# Changing a minibinder against a putative Se/S carrier domain

The target is a putative Se/S carrier protein-like domain-containing protein from Eubacteriales, possibly just one domain of it. The site spans a helical face (Y11, T12, G14, L15, H18, K22), strand residues R29 to P32 and M45, and loop residues including N10, R35, G44, R82 and K84.

Target sequence: MKNYYILFANYTEGLLLHDLLKANGHKARISPTPRTIQGSVPCGMSLLVKEEDIEGVKACIEENKAVYHDIVETECLIKSDRNKFC

The starting design, a helical minibinder of 91 residues: SSRSREEVIALIAFFLAFIEEIEEDEDEEENYIEDLIEFAEKLAKRLSPKFAKLLRKAFKEFKGKKKKEIIKIAKEILKAILKDEIFAFLN

Folding the sequences together gives this model.
């Protein structure tokens, strides 16, 4: 199972994308960015998107030319509906 | 600076959006409390030492409280901080 984290340069970027995705009915949860993928990115909040939802989210981002820093794929070995951290 | 304050305001707004997400969530598990504390720490690092201490203490005391109570208290604290930051930003 794969999870996708959308990273932002700042909180304003993240808030705008979150609002856009919610308005368009896409599932993206607000989550702390895992330390293993944050690196030098200053915003430690991210949007968590499950594998089944990522293609719709990417399409929405492209259609609206929404701003983000990166989308990072993570491998999750634990199967749990409530697992926010892998 | 005004840009730093703008980012604090955006952080608080994003944090409030997270709390609304928790409120709408059907999940009765308490794993959201650890996320609340982590987000509170990110905000506290950008507040005055006095507000940072109060925020950290309040959010760490959420363990054992009911979800509705946690949501109410978290929103109340964040909205109060946001109002103060907006006032300072405009002046």
């Amino acid at each position: 199972m794969k999870n996708y984290y959308i990273l932002f340069a700042n909180y304003t970027e993240g808030l705008l994308l979150h609002d856009l995705l919610k308005a368009n009915g896409h599932k993206a949860r607000i989550s702390p960015t895992p330390r293993t993928i944050q690196g030098s990115v200053p915003c430690g909040m991210s949007l968590l998107v499950k594998e089944e939802d990522i293609e719709g989210v990417k399409a929405c981002i492209e259609e609206n030319k929404a701003v983000y820093h990166d989308i990072v794929e993570t491998e999750c070995l634990i199967k749990s509906d409530r697992n926010k951290f892998c | 600076s005004s840009r730093s304050r703008e980012e604090v305001i955006a952080l608080i707004a994003f944090f409030l959006a997270f709390i609304e997400e928790i409120e709408e969530d059907e999940d009765e598990e308490e794993n959201y409390i650890e996320d609340l504390i982590e987000f509170a720490e990110k905000l506290a690092k950008r507040l005055s030492p006095k507000f940072a201490k109060l925020l950290r203490k309040a959010f760490k005391e959420f363990k054992g409280k009911k979800k509705k109570e946690i949501i109410k208290i978290a929103k109340e604290i964040l909205k109060a901080i946001l109002k103060d930051e907006i006032f300072a930003f405009l002046n």

All structures and changes in binding described here are predicted, not measured. Each variant is made from the current lead, initially the starting design, and compared with it. Its changes, always in the binder, carry forward only if it becomes the lead.

## 1. What does A13->W + E21->V + N31->F + F39->T do?

It brings a large predicted loss, with no reliable pose. In the lead, A13 rests against target L15, F39 packs on target M45 and N31 grazes target R82. E21 hydrogen-bonds to target H18 and the backbone of target I30, which valine's side chain cannot do. The changes cannot be judged separately.

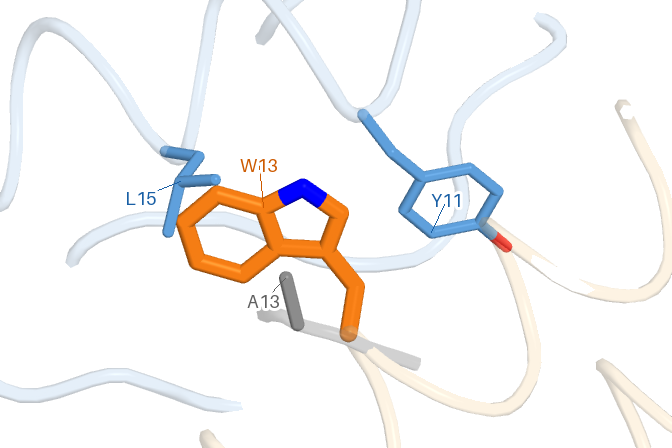
A13->W near target Y11 and L15, overlaid on the earlier pose, with the old side chain gray, the new orange and target residues blue. In every panel, a dashed line is a polar contact in that particular model; the text follows the consensus of the predictions, so the two can differ.

## 2. How does E7->M + E21->Q + N31->S + E38->N fare?

Predicted binding is greatly reduced, and the placement is uncertain. Methionine removes the carboxylate with which E7 hydrogen-bonds to the backbone of target Y11. Glutamine keeps position 21 polar, while asparagine shortens the side chain lying on target P32. Any of the changes may contribute.

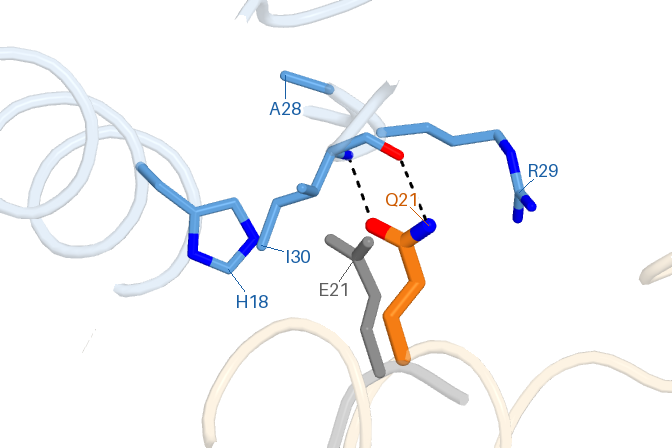
E21->Q beside target H18, A28, R29 and I30.

## 3. What comes of E38->N + K42->V?

The pair is predicted to be neutral, so the lead stays. Position 38 leaves target P32, and position 42 trades packing on target G44 for a faint touch on target Y11. Binder F14 picks up target F8. The lost contacts seem either minor or compensated.

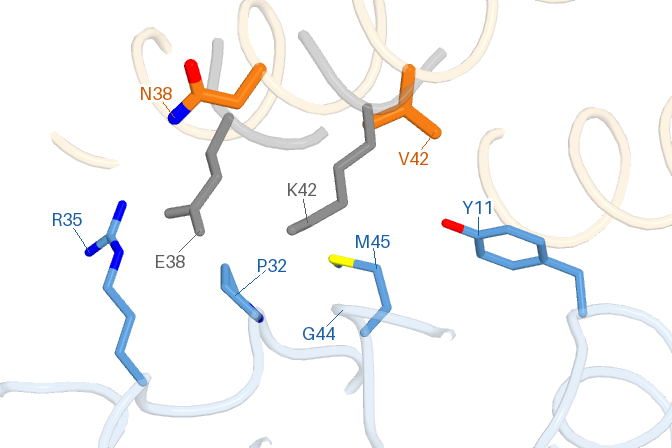
K42->V and E38->N with target Y11, P32, R35, G44 and M45.

## 4. What happens with D25->E?

This change is predicted to be beneficial, and the variant becomes the current lead. Both acids form a salt bridge from the binder's loop to target R29. Glutamate's extra methylene may let the charges meet more comfortably. The gain comes even though binder E7 and F14 stop packing on target Y11.

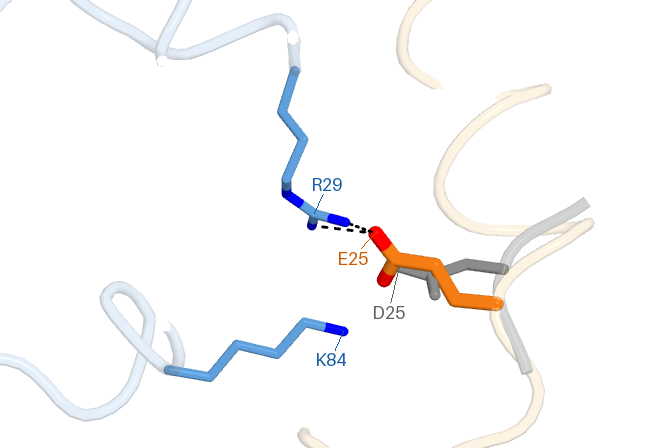
D25->E beside target R29 and K84.

## 5. What is the effect of F15->I?

The result is a large predicted loss, without a trustworthy pose. Binder F15, in the first helix, only brushes target M45, so its contacts do not explain this. The ring may support the binder's own packing in a way that the smaller, branched isoleucine cannot.

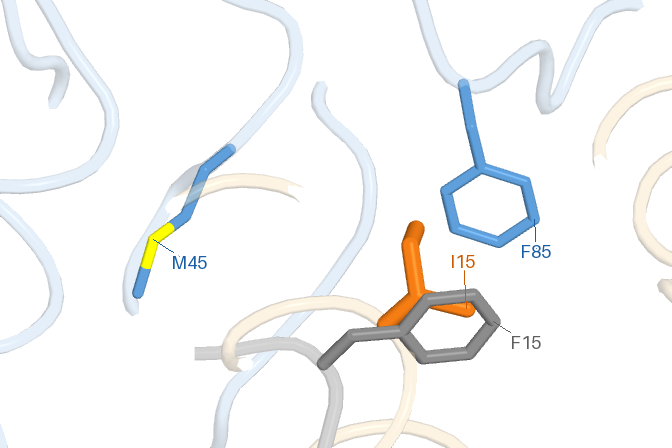
F15->I near target M45 and F85.

## 6. Where does E7->D + E28->S lead?

The pair is predicted to be strongly deleterious, and no dependable complex emerges. In the lead, E7 hydrogen-bonds to target T12 and the backbone of target Y11 and T12. Aspartate keeps the charge with less reach. Loop residue E28 has no lasting target contact, and the cause remains unresolved.

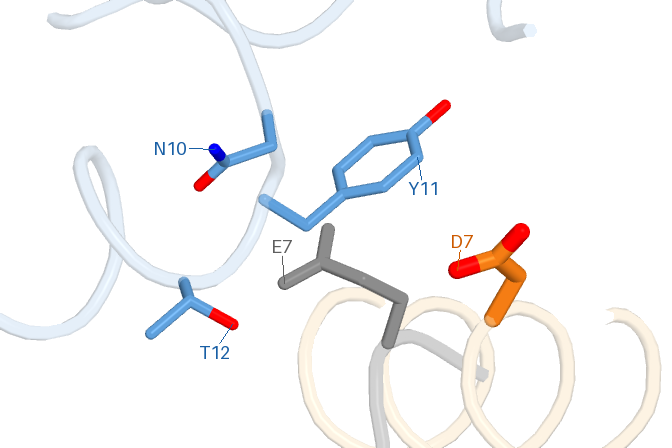
E7->D beside target N10, Y11 and T12.

## 7. What about F14->T + F15->L + E21->F + E25->M?

Predicted binding falls steeply, with no credible pose. Binder F14 lies in a largely hydrophobic patch of target G14, L15, H18, I30, M45 and L47, which threonine probably fills poorly. The variant also removes the F15 ring and the acids facing target H18 and R29, so several causes are plausible.

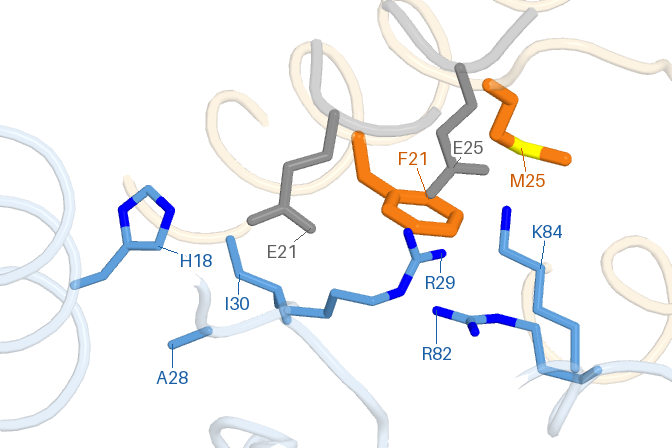
E21->F and E25->M overlaid on the earlier pose, with target H18, R29, I30 and R82 among the residues drawn.

## 8. What follows from E7->D + D27->V?

A large predicted loss follows, and the binder shifts. D7 merely grazes target Y11 and lacks the hydrogen bonds of E7, while position 27 has no stable contact either way. Binder A10, A13 and F14 lose target T12, L15 and H18, respectively. New contacts, including a salt bridge from binder E24 to target K22, apparently do not compensate.

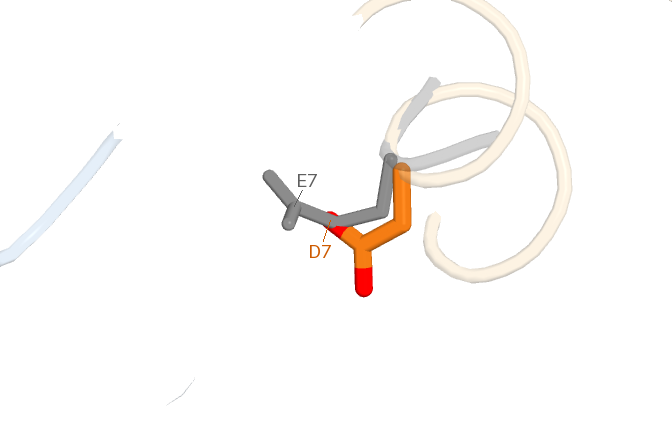
E7->D with the old binder laid onto the new pose and no target residue close enough to draw.

## 9. How does E25->Y + R46->M compare?

Predicted binding is reduced. Tyrosine packs against target R29 but cannot form glutamate's salt bridge, and M46 loses the light touch R46 has on target Y11. The missing charge pair is the likelier cause, though it is not tested alone.

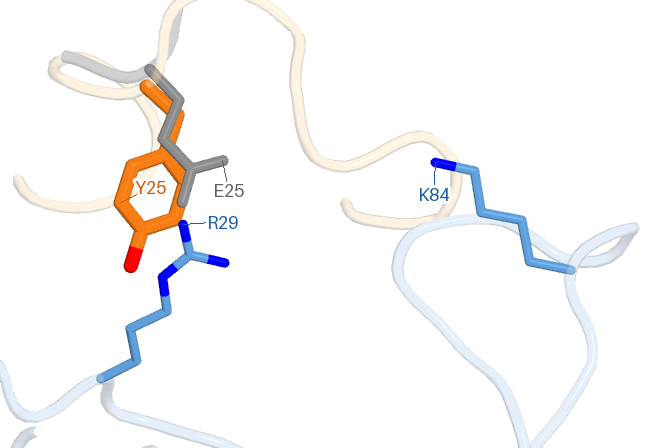
E25->Y beside target R29 and K84.

## 10. What does E21->M do?

It is predicted to be highly deleterious and leaves the pose in doubt. Methionine is similar in length to glutamate but is a poor substitute in hydrogen bonds to target H18 and the backbone of target I30. The exposed edge of that strand seems to need a polar partner.

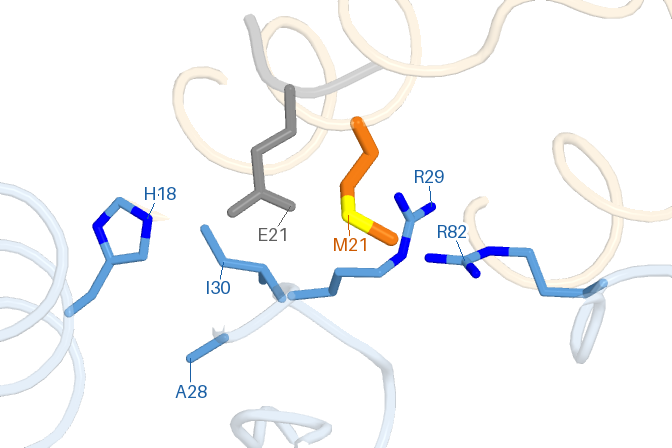
E21->M overlaid on the earlier pose, with target H18, A28, R29, I30 and R82.

## 11. What results from E7->D + F14->L + K42->E + E76->R?

A predicted gain makes this the current lead. D7 keeps the hydrogen bonds of E7 and adds packing on target Y11. L14 covers the hydrophobic patch, giving up target L47 for Y11. E42, in the second helix, still packs on target G44 and hydrogen-bonds to Y11, while R76 stays away from the interface.

The closer fit around target Y11 may explain the gain, but no single change earns the credit. E7->D also appears in variants 6 and 8, so its effect probably depends on the accompanying changes.

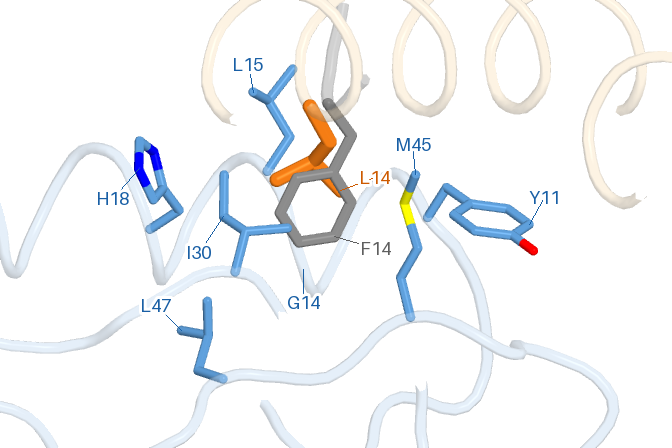
F14->L among target Y11, G14, L15, H18, I30, M45 and L47.

## 12. How does D35->M + E42->F turn out?

Predicted binding is much reduced, and the binder has no reliable placement. D35 lies on target P32, and E42 hydrogen-bonds to target Y11. Phenylalanine cannot keep that bond and may be too bulky beside target G44, although losing the acid at 35 could also matter.

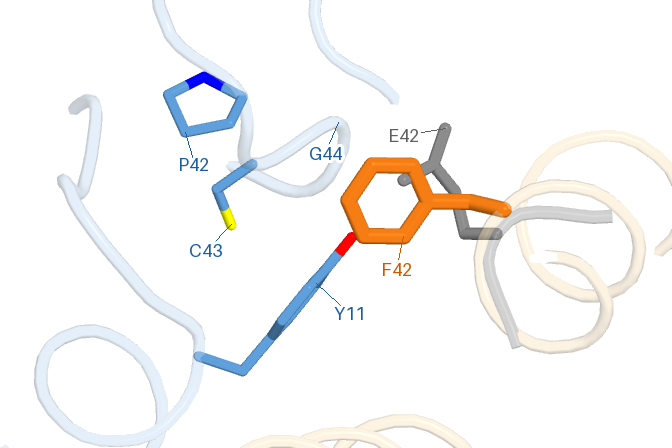
E42->F overlaid on the earlier pose, with target Y11, P42, C43 and G44.

## 13. What happens with L11->V + L14->A + E21->V + E38->K?

The variant shows a large predicted loss and adopts a different pose. Binder V11 and K38 have no consistent contacts, and A14 sits on target P32, away from the hydrophobic patch. V21 packs on target R29, K84 and F85 instead of hydrogen-bonding. Removing both hydrophobic bulk and a polar anchor plausibly unseats the first helix.

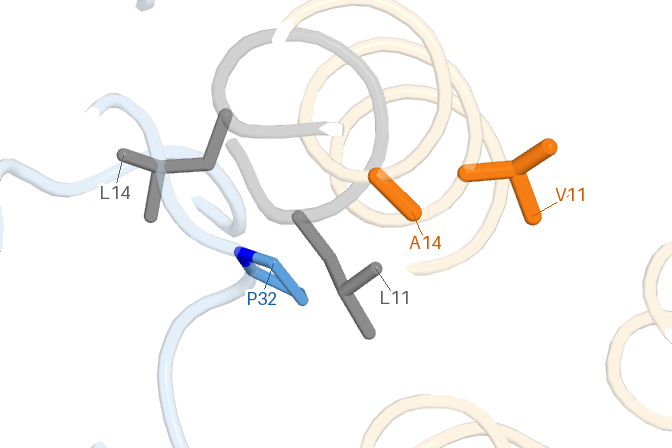
L14->A and L11->V with target P32, the old binder laid onto the new pose.

## 14. What is the effect of E21->Q?

Predicted binding is essentially unchanged, and the lead keeps E21. Glutamine loses the hydrogen bond to target H18, retains the one to the backbone of target I30, and packs on target R29 and I30. Taken with variant 10, this suggests that the backbone bond matters more than the charge.

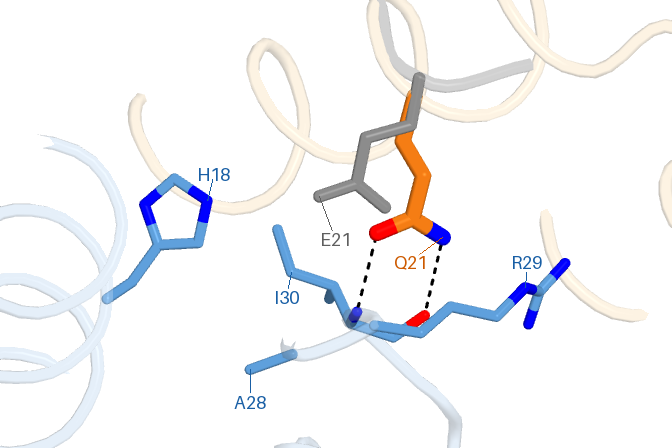
E21->Q beside target H18, A28, R29 and I30.

## 15. What comes of L11->V + L14->I?

The pair is predicted to be strongly deleterious, and the pose moves. Binder V11 loses target M45, I14 loses target G14, H18 and I30, and D7 loses its bonds to the target backbone. Both new side chains branch close to the backbone, which may suit this helix and patch less well than leucine does.

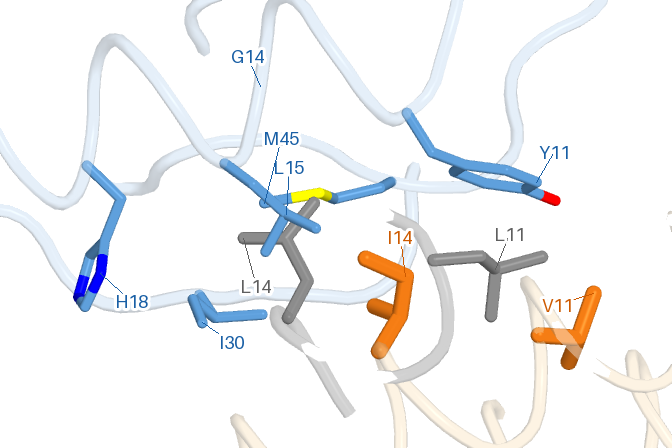
L14->I and L11->V with target Y11, G14, L15, H18, I30 and M45.

## 16. How does D7->E + L11->F + L14->I + E25->F fare?

There is a large predicted loss, with no convincing pose. Binder F11 may crowd target Y11 and M45, isoleucine again replaces leucine in the hydrophobic patch, and F25 cannot form a salt bridge with target R29. Glutamate at 7 serves in earlier leads, making it a less obvious suspect.

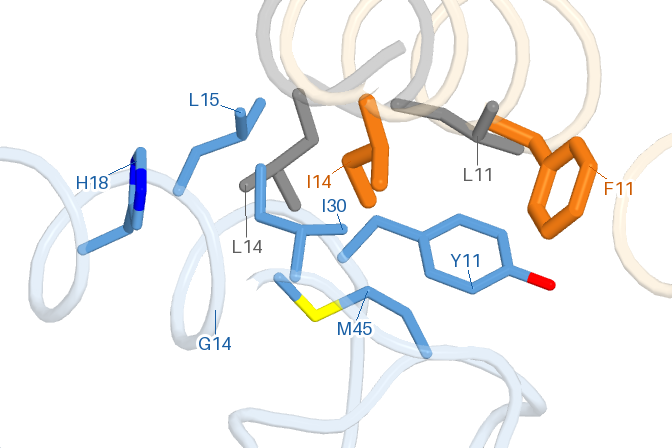
L14->I and L11->F with target Y11, G14, L15, H18, I30 and M45.

## 17. What does L11->Q + D27->V do?

Predicted binding is improved, and this variant becomes the current lead. Binder Q11 keeps packing on target Y11 but releases M45, while V27 makes no steady contact. Nearby, L14 exchanges target G14 for F8, and E21 and E42 add packing on target R29 and Y11; E38 and F39 lose target P32 and I30. These trades do not clearly explain the gain or reveal which change supplies it.

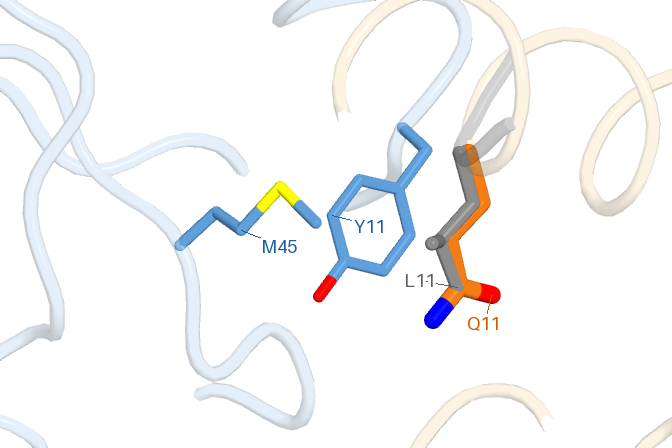
L11->Q beside target Y11 and M45.

## 18. What follows from F39->W + E42->A?

Predicted binding drops sharply. W39 keeps target S31 and P32 but loses M45. A42 touches target F85 and lacks glutamate's hydrogen bonds to target Y11 and the G44 backbone. Binder E38 also loses its salt bridge with target R35. A new hydrogen bond from binder Q11 to target Y11 seems too little to offset the loosened second helix.

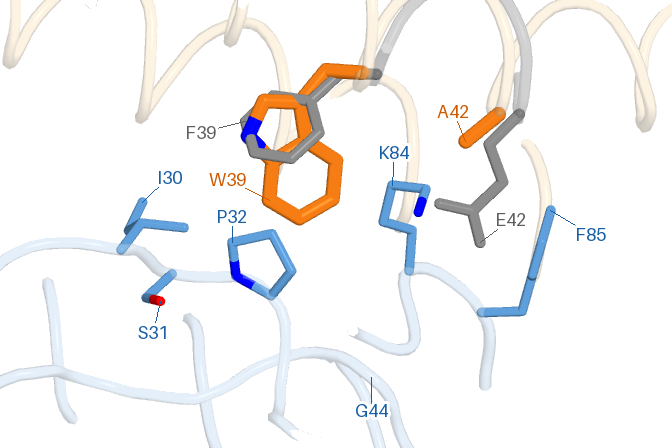
F39->W and E42->A with target I30, S31, P32, G44, K84 and F85, the old binder laid onto the new pose.

## 19. How does A10->L + F39->L compare?

The pair is predicted to be deleterious, and the binder shifts. Binder L39 loses target S31, L10 and A13 lose target L15, and D7 loses its bonds to target T12, although E21 regains its bond to target H18. Leucine may be too large at 10, too small at 39, or both.

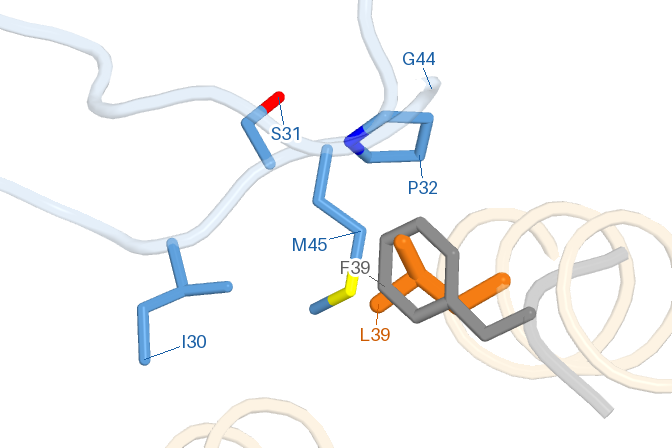
F39->L among target I30, S31, P32, G44 and M45.

## Which design comes out best?

Variant 17 does, with a large predicted gain over the start and a confidently modelled interface. It carries E7->D + L11->Q + F14->L + D25->E + D27->V + K42->E + E76->R.

Final sequence: SSRSREDVIAQIALFLAFIEEIEEEEVEEENYIEDLIEFAEELAKRLSPKFAKLLRKAFKEFKGKKKKEIIKIAKRILKAILKDEIFAFLN

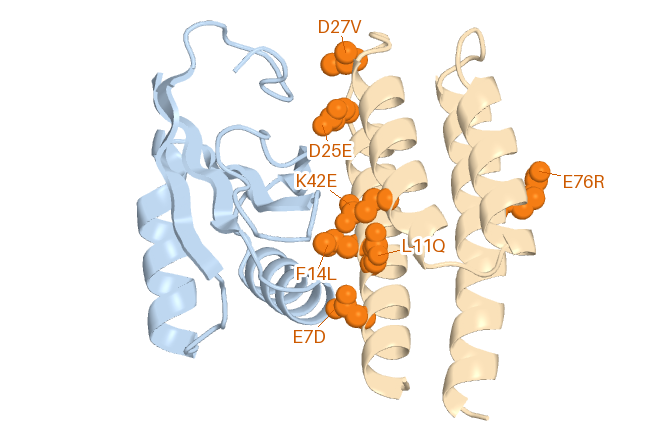
The whole final complex, with the target pale blue, the binder pale orange and side chains that differ from the start as orange spheres.

## What does this target want from a binder?

The predictions favor a hydrophobic center with polar anchors around it. On the binder's first helix, leucine or phenylalanine at 14 covers target L15, I30 and M45, with small alanines at 10 and 13 and glutamine or leucine at 11 alongside. Phenylalanine is preferred at 15, and at 39 against target S31, P32 and M45.

Around the edge, they favor an acid at 7 for the backbone of target Y11 and T12, and glutamate or glutamine at 21 for the backbone of target I30. Glutamate suits 25, pairing with target R29 in earlier leads and R82 in the final model. There, binder E42 bonds to target Y11 and G44, while D35 and E38 pair with target K84 and R35.

The clearest things to avoid are isoleucine at 15 and methionine at 21, each predicted to be very costly alone. Small or beta-branched residues at 14, valine at 11 and uncharged residues at 25 also accompany predicted losses, though only in combination with other changes.